The target is the ribonuclease P protein component from Bacteroidota, possibly one domain of it: MNSQHLPKNMRVRGLKAVHTLFDLGESFFIHPFRVVYVYRGGESLQPVRLLVSVSRRNFRRAVDRNVLKRRIKEGWRKNIGPETEKLKNMDVGLIYVSKKIEQYSSIEDKIIQIIERLNHLNEGSQ

The starting design is a 66-residue minibinder: DDDDEDEGGLSEEEYDELRQLVLSIRRIAERKAPTPEEVQQFMDMAYDFAEEQLSEKQLERLKAEQ

The predicted pose of the binder on its target:
């Protein structure tokens, strides 16, 4: 990954998209994340989009928030690929709720678990 | 305090739309979330999203209006 941020088409952007995520989204918890997700209707298939939150309430220093956001976005980007094609047109919010700066490997492990759960829900498999 | 160096923010109309979004998210969270802590988590996300959009001056204004 050569960018500090996900491409624009892989980020939840715009007021309507964020409103829809909270208004119509469902949530679950996998420590240290509160996960919110929603399917967006659309004219065409689009990649999954991400919104990451690390609050000023838990981390007063911007450097700490930026470290966490970078780790979370990197873990997400590295683990979205052919297996996540089934998440098309999904918007996902990751709310970091821990007061500790978790190590990258721990964050990535939980992101993998989140992606697996989202992928399972999306397929409606049984 | 307005030397016109605040170039990274939203127009006044866009600012108001973002402010209304934050208010709407609070109402949604209070309706949907099972606990006050979960409401706060959703509000934390709303403000963090706003921080990505707003200049520092606009963010302080938004927080002061809440």
């Amino acid at each position: 990954m050569n960018s500090q941020h996900l491409p624009k088409n892989m980020r939840v952007r715009g007021l309507k998209a964020v409103h829809t995520l909270f208004d119509l989204g469902e949530s679950f918890f996998i420590h240290p994340f509160r996960v919110v997700y929603v399917y967006r209707g659309g004219e065409s298939l689009q990649p999954v989009r991400l919104l990451v939150s690390v609050s000023r309430r838990n981390f007063r220093r911007a450097v700490d928030r930026n470290v966490l956001k970078r780790r979370i976005k990197e873990g997400w980007r590295k683990n979205i690929g052919p297996e996540t094609e089934k998440l098309k047109n999904m918007d996902v919010g990751l709310i970091y709720v821990s007061k500790k700066i978790e190590q990258y490997s721990s964050i990535e492990d939980k992101i993998i678990q989140i992606i697996e759960r989202l992928n399972h829900l999306n397929e409606g498999s049984q | 305090d307005d030397d016109d160096e605040d170039e990274g923010g939203l127009s006044e109309e866009e600012y108001d739309e973002l402010r209304q979004l934050v208010l709407s998210i609070r109402r949604i969270a209070e309706r949907k979330a099972p606990t006050p802590e979960e409401v706060q988590q959703f509000m934390d996300m709303a403000y963090d999203f706003a921080e990505e959009q707003l200049s520092e001056k606009q963010l302080e204004r938004l927080k002061a209006e809440q």

The target site combines a helical face (Leu15, Val18, His19, Phe22, Asp23), strand residues (Arg34, Val36, Ser53, Ile95) and a basic group (Arg56, Arg57, Arg65, Lys69). Binder helix 1 meets the helical face, while helix 2 reaches all three regions. Every structure and outcome described here is computed, not measured. Each variant is compared with its parent, the best design so far, and its substitutions carry forward only if it scores above that parent.

## Variant 1: F42Y

Binder Phe42, in helix 2, rests against target Phe22, Val36 and Ile95. What does adding a hydroxyl do?

Prediction: The variant scores about level with the parent and is not kept. Tyrosine retains target Phe22 and Val36 but loses Ile95, suggesting that the ring matters more than that one contact.

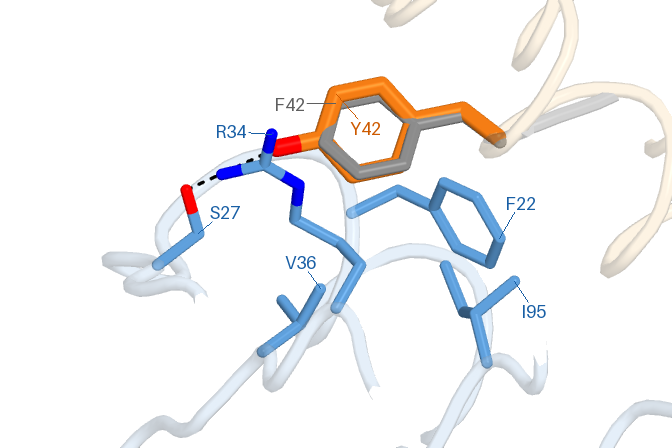
F42Y, with the old side chain gray, the new one orange, and target Phe22, Val36 and Ile95 blue. These views use one predicted model apiece and draw its polar contacts as dashes; some don't hold up in repeat predictions, and the text doesn't count them.

## Variant 2: D44W/L59W

Binder Asp44, in helix 2, hydrogen-bonds to target Ser55 and pairs with Arg57. Binder Leu59, in helix 3, grazes target Arg56. How do two tryptophans fare?

Prediction: The modelled interface deteriorates. Binder Trp44 lies against target Ser55 and Val97 without either polar bond, while position 59 finds no lasting partner. The added packing probably fails to repay the lost charge pairing.

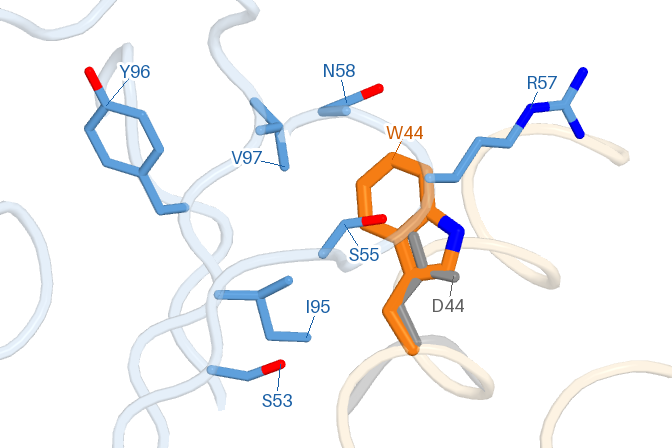
D44W with target Ser55, Arg57 and Val97.

## Variant 3: E37Q/E51V

In helix 2, binder Glu37 has no stable target contact, whereas Glu51 forms salt bridges with target Arg56 and Arg65. What if both charges go?

Prediction: This variant scores below the parent. Valine still touches target Arg56 but cannot form either bridge, a plausible cause, although neither substitution is tested alone.

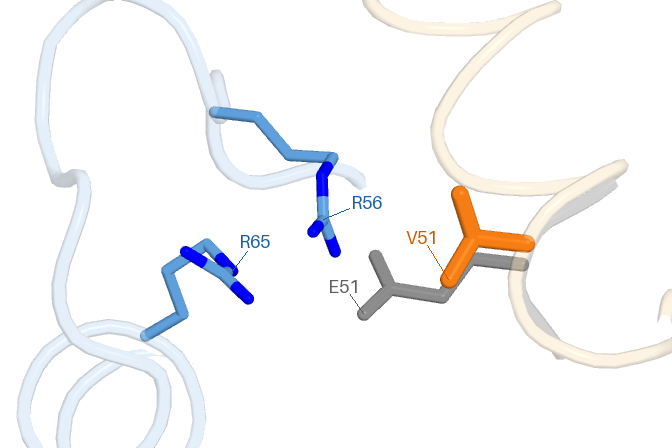
E51V with target Arg56 and Arg65.

## Variant 4: F42R

How does arginine compare with binder Phe42 among target Phe22, Val36 and Ile95?

Prediction: It scores below the parent. Of those three target contacts, only Phe22 remains. A flexible, charged side chain probably suits this nonpolar patch less well than an aromatic ring.

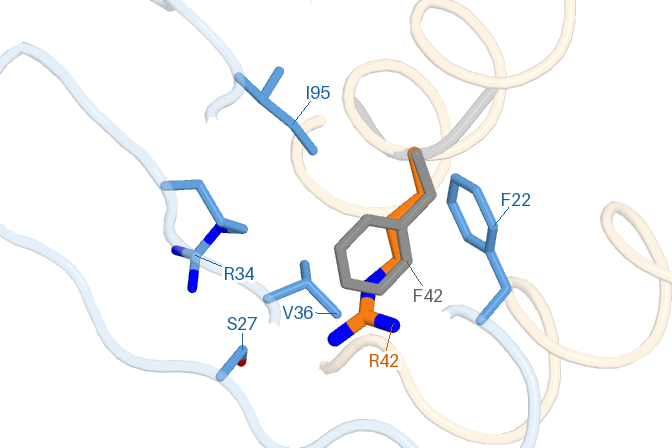
F42R with target Phe22, Arg34, Val36 and Ile95.

## Variant 5: E38Y/E51W

Binder Glu38, in helix 2, forms a salt bridge with target Arg34, as binder Glu51 does with target Arg56 and Arg65. What happens when both become aromatic?

Prediction: The modelled interface deteriorates. Tyrosine touches target Arg34 and hydrogen-bonds to Ser27, and tryptophan leans on target Arg56, but the bridges disappear. As in variant 3, losing the acid at position 51 is a likely cost.

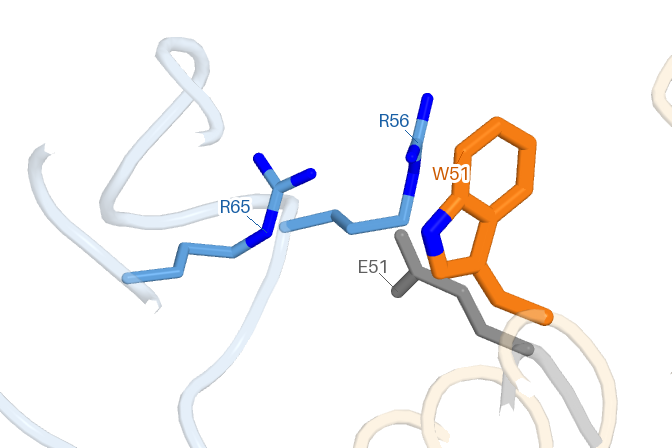
E51W with target Arg56 and Arg65.

## Variant 6: L18F/Q41W

Binder Leu18, in helix 1, brushes target Leu15. Binder Gln41, in helix 2, hydrogen-bonds to target Arg34 and touches Val97. What do larger side chains bring?

Prediction: The pair scores far below the parent. Phenylalanine contacts target Leu15 and tryptophan keeps Val97, but the hydrogen bond is gone. That loss or the bulk of either ring could be responsible.

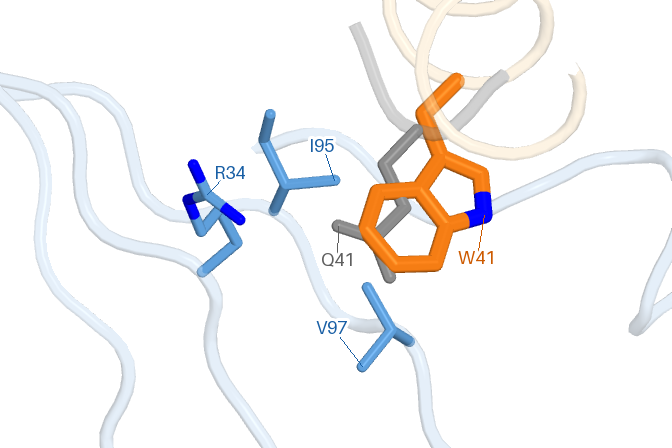
Q41W with target Arg34, Ile95 and Val97.

## Variant 7: M45A

Binder Met45, in helix 2, reaches target Phe22, Leu51, Ser53, Gly93 and Ile95. What follows from trimming it to a methyl group?

Prediction: The modelled interface improves, and this variant becomes the parent. Alanine touches only target Phe22 and Ile95. The contacts alone do not explain the gain, but a small side chain may let the helix settle more comfortably.

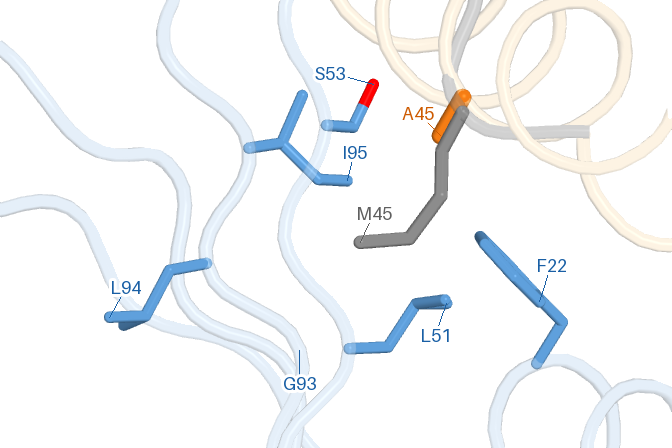
M45A with target Phe22, Leu51, Ser53 and Ile95.

## Variant 8: K32E/A45G

Binder Lys32, in helix 1, hydrogen-bonds to the backbone of target Phe22, Asp23 and Gly25. Binder Ala45 touches target Phe22 and Ile95. What if the charge is reversed and the methyl removed?

Prediction: The variant scores far below the parent. No reliable bound arrangement emerges, so its contacts are unknown. Either change could contribute: glutamate cannot donate lysine's hydrogen bonds, and glycine tends to destabilize helices.

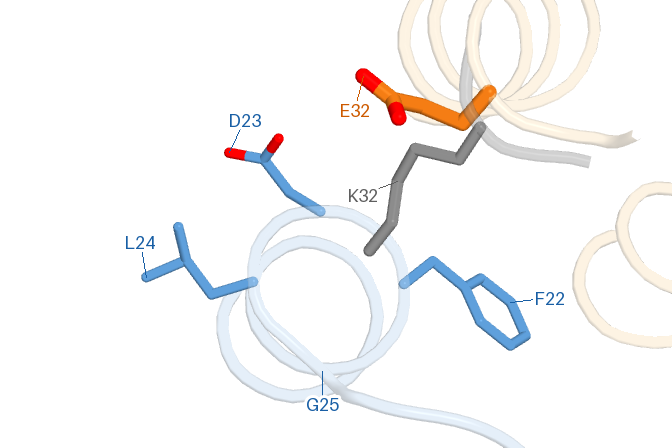
K32E with target Phe22, Asp23 and Gly25.

## Variant 9: D2S/A45N

Binder Asp2 lies in a loop without a regular target partner, while binder Ala45 faces target Phe22 and Ile95. How do neutral polar replacements fare?

Prediction: The modelled interface deteriorates sharply, and the binder cannot be placed with confidence. A polar amide against nonpolar target residues seems the likelier cause, though it is not tested separately.

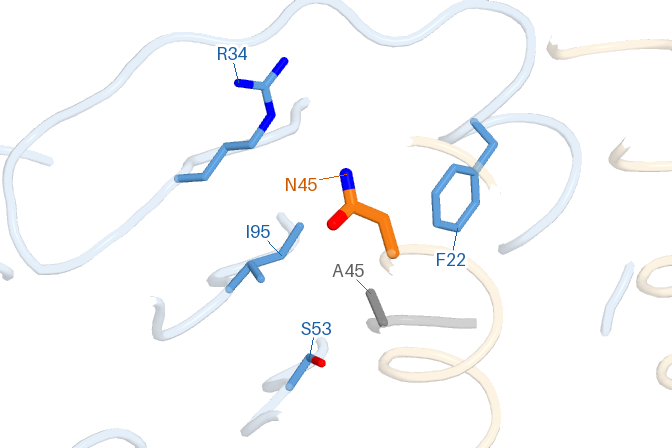
A45N with target Phe22, Ser53 and Ile95.

## Variant 10: E38V/F42Y

Binder Glu38 pairs with target Arg34, and binder Phe42 contacts target Phe22, Val36 and Ile95. What happens when the earlier tyrosine returns alongside a valine?

Prediction: The combination scores above the parent and replaces it. Valine only skims target Arg34, while tyrosine keeps Phe22 and Val36. F42Y alone made little difference, which hints at E38V, but that test used a different parent. The contacts offer no clear explanation.

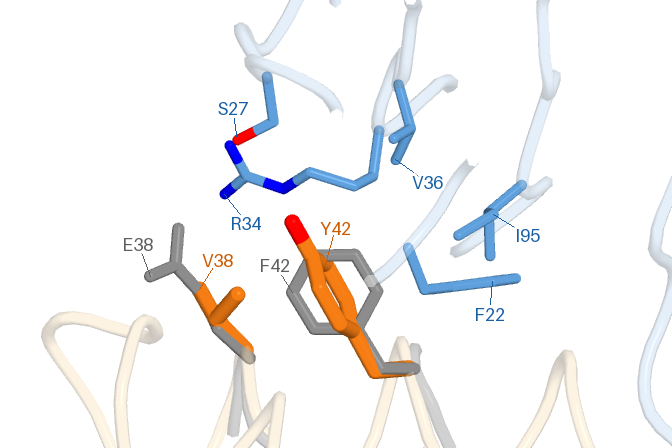
E38V/F42Y with target Phe22, Arg34 and Val36.

## Variant 11: I25V/Y42I

Binder Ile25, in helix 1, and binder Tyr42 both touch target Phe22, with the tyrosine also reaching Val36. What is the effect of shrinking both?

Prediction: The result scores below the parent. Both replacements keep target Phe22, but the Val36 contact goes, and binder Ile28 and Lys32 lose their contacts with target Phe22. Smaller side chains probably enclose that ring less well.

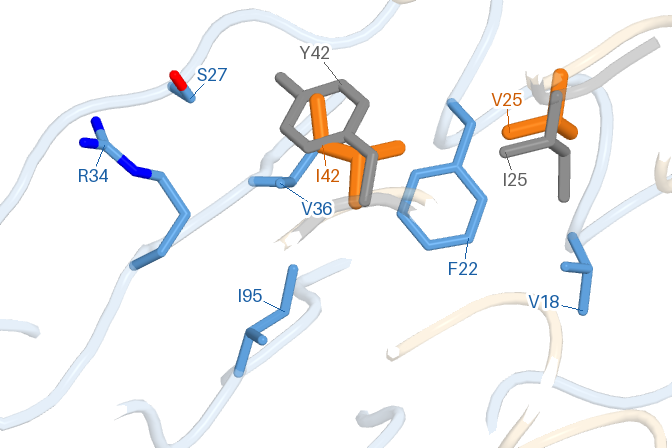
I25V/Y42I with target Val18, Phe22 and Val36.

## Variant 12: E17I/L21H

In helix 1, binder Glu17 just reaches target Leu15, while binder Leu21 nestles against target Leu15, Val18 and His19. What if the first turns nonpolar and the second polar?

Prediction: The modelled interface deteriorates greatly. Isoleucine sits against target Leu15, and histidine keeps Leu15 and His19 but loses Val18. Polarity at position 21 may cost more than the new packing supplies.

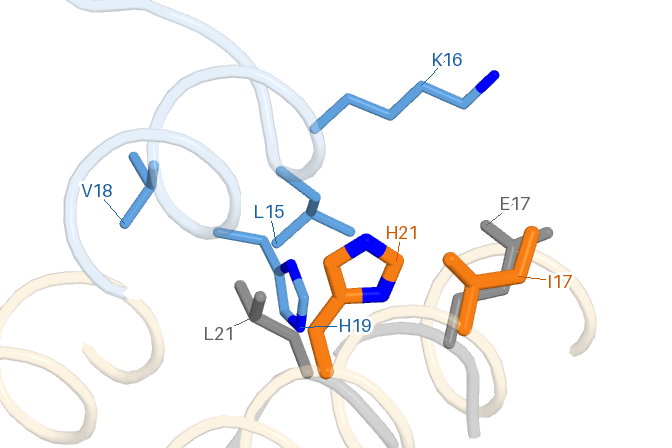
E17I/L21H with target Leu15, Val18 and His19.

## Variant 13: F49M

Binder Phe49, in helix 2, covers target Leu15 and Val18. How does flexible methionine compare?

Prediction: Methionine scores below phenylalanine. It keeps only target Val18, and binder Asp48 loses its packing against target Ser53. The broad, rigid ring probably spans this patch better.

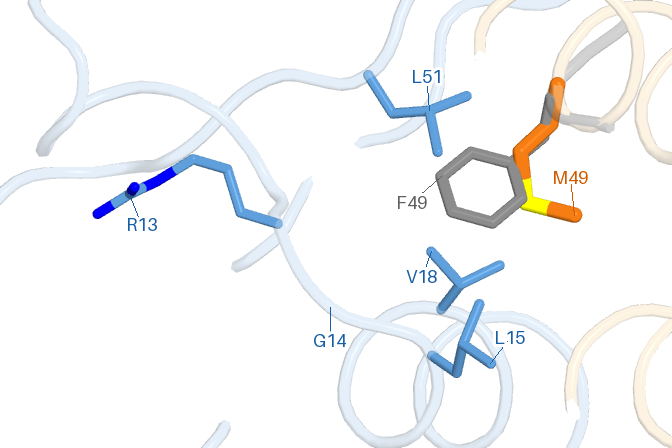
F49M with target Arg13, Leu15 and Val18.

## Variant 14: L18F/D44E

Binder Leu18 lightly touches target Leu15, and binder Asp44 contacts target Ser55 and pairs with Arg57. What do a ring and a longer acid change?

Prediction: Together they score far below the parent. Phenylalanine meets target Leu15, which binder Phe49 no longer touches. Glutamate hydrogen-bonds to target Ser55 and touches Arg57 without a salt bridge. Both variants containing L18F fall steeply, casting suspicion on it without isolating it.

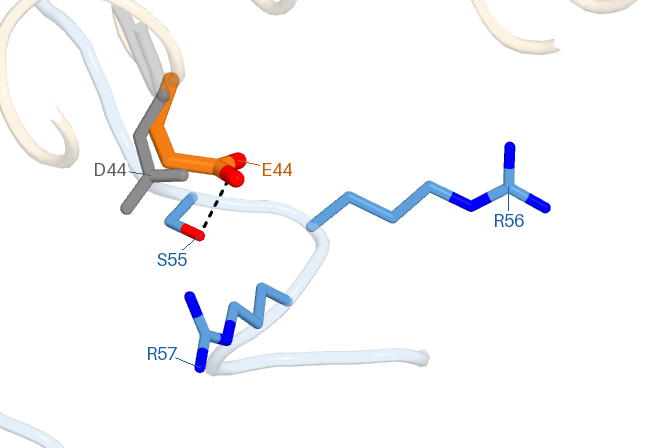
D44E with target Ser55, Arg56 and Arg57.

## Variant 15: L21V/A45I

Binder Leu21 contacts target Leu15, Val18 and His19, and binder Ala45 contacts target Phe22 and Ile95. What if the first shrinks while the second grows?

Prediction: The modelled interface deteriorates severely. Valine loses target Val18, while isoleucine adds Val18 and Ser53. Elsewhere, binder Glu52 and Glu56 lose their salt bridges. Bulk at position 45 may shift the helix, though the shorter reach at 21 could also matter.

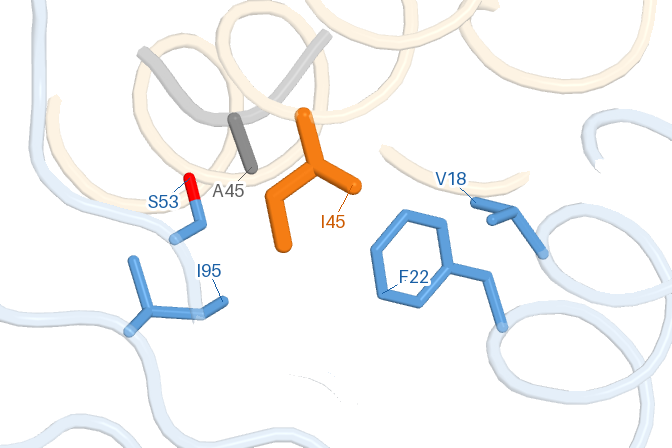
A45I with target Val18, Phe22, Ser53 and Ile95.

## Variant 16: L18M/L59M

Binder Leu18 and Leu59 make only glancing contact with target Leu15 and Arg56, respectively. What does methionine do at both positions?

Prediction: The variant scores above the parent, and both substitutions are kept. Binder Met18 still only brushes target Leu15, and binder Met59 has no persistent target partner, so the contacts leave the gain unexplained.

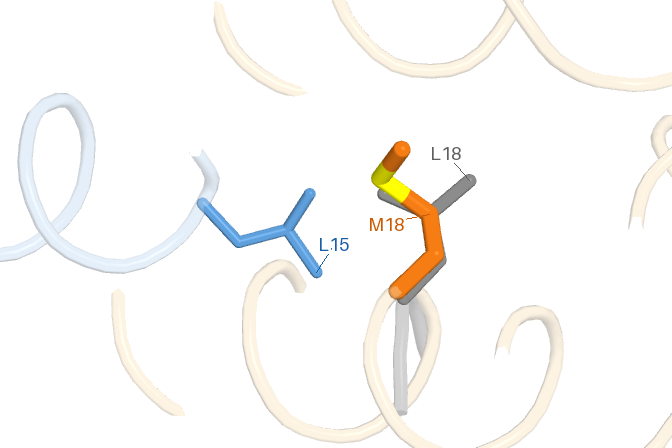
L18M with target Leu15.

## Reading the interface

The best design carries L18M/E38V/F42Y/M45A/L59M and scores far above the start, with a confidently predicted interface: DDDDEDEGGLSEEEYDEMRQLVLSIRRIAERKAPTPEVVQQYMDAAYDFAEEQLSEKQMERLKAEQ

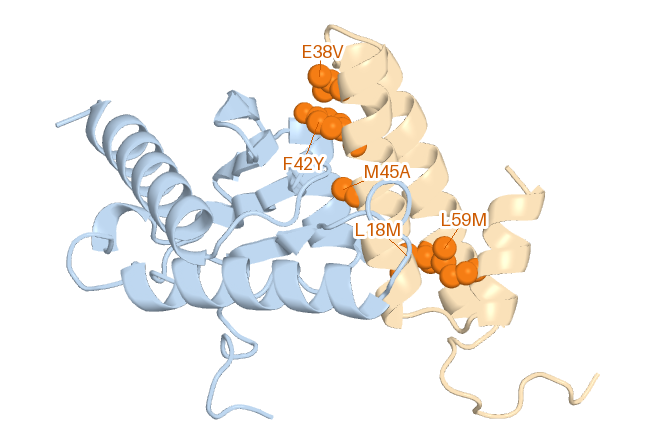
The whole final complex, with the target pale blue, the binder pale orange and the substituted side chains as orange spheres.

The predictions favor a binder with a closely fitted nonpolar center. Binder Leu21 and Phe49 cover target Leu15 and Val18, while binder Ile25, Ile28 and an aromatic ring at 42 surround target Phe22. Position 45 does best with small, nonpolar alanine, even though larger residues touch more of the target.

Around that center, the favored design keeps binder Arg31 against target Asp23, binder Lys32 on the target backbone and binder Gln41 bonded to target Arg34. Acids at binder positions 44, 48, 51 and 52 meet the target's basic group, whereas the acid at 38 appears dispensable.

The predictions disfavor arginine at 42 and methionine at 49. Less certainly, because the substitutions came in pairs, they argue against phenylalanine at 18, histidine or valine at 21, charge reversal at 32, tryptophan at 41, glycine, asparagine or isoleucine at 45, and replacing binder Asp44 or Glu51.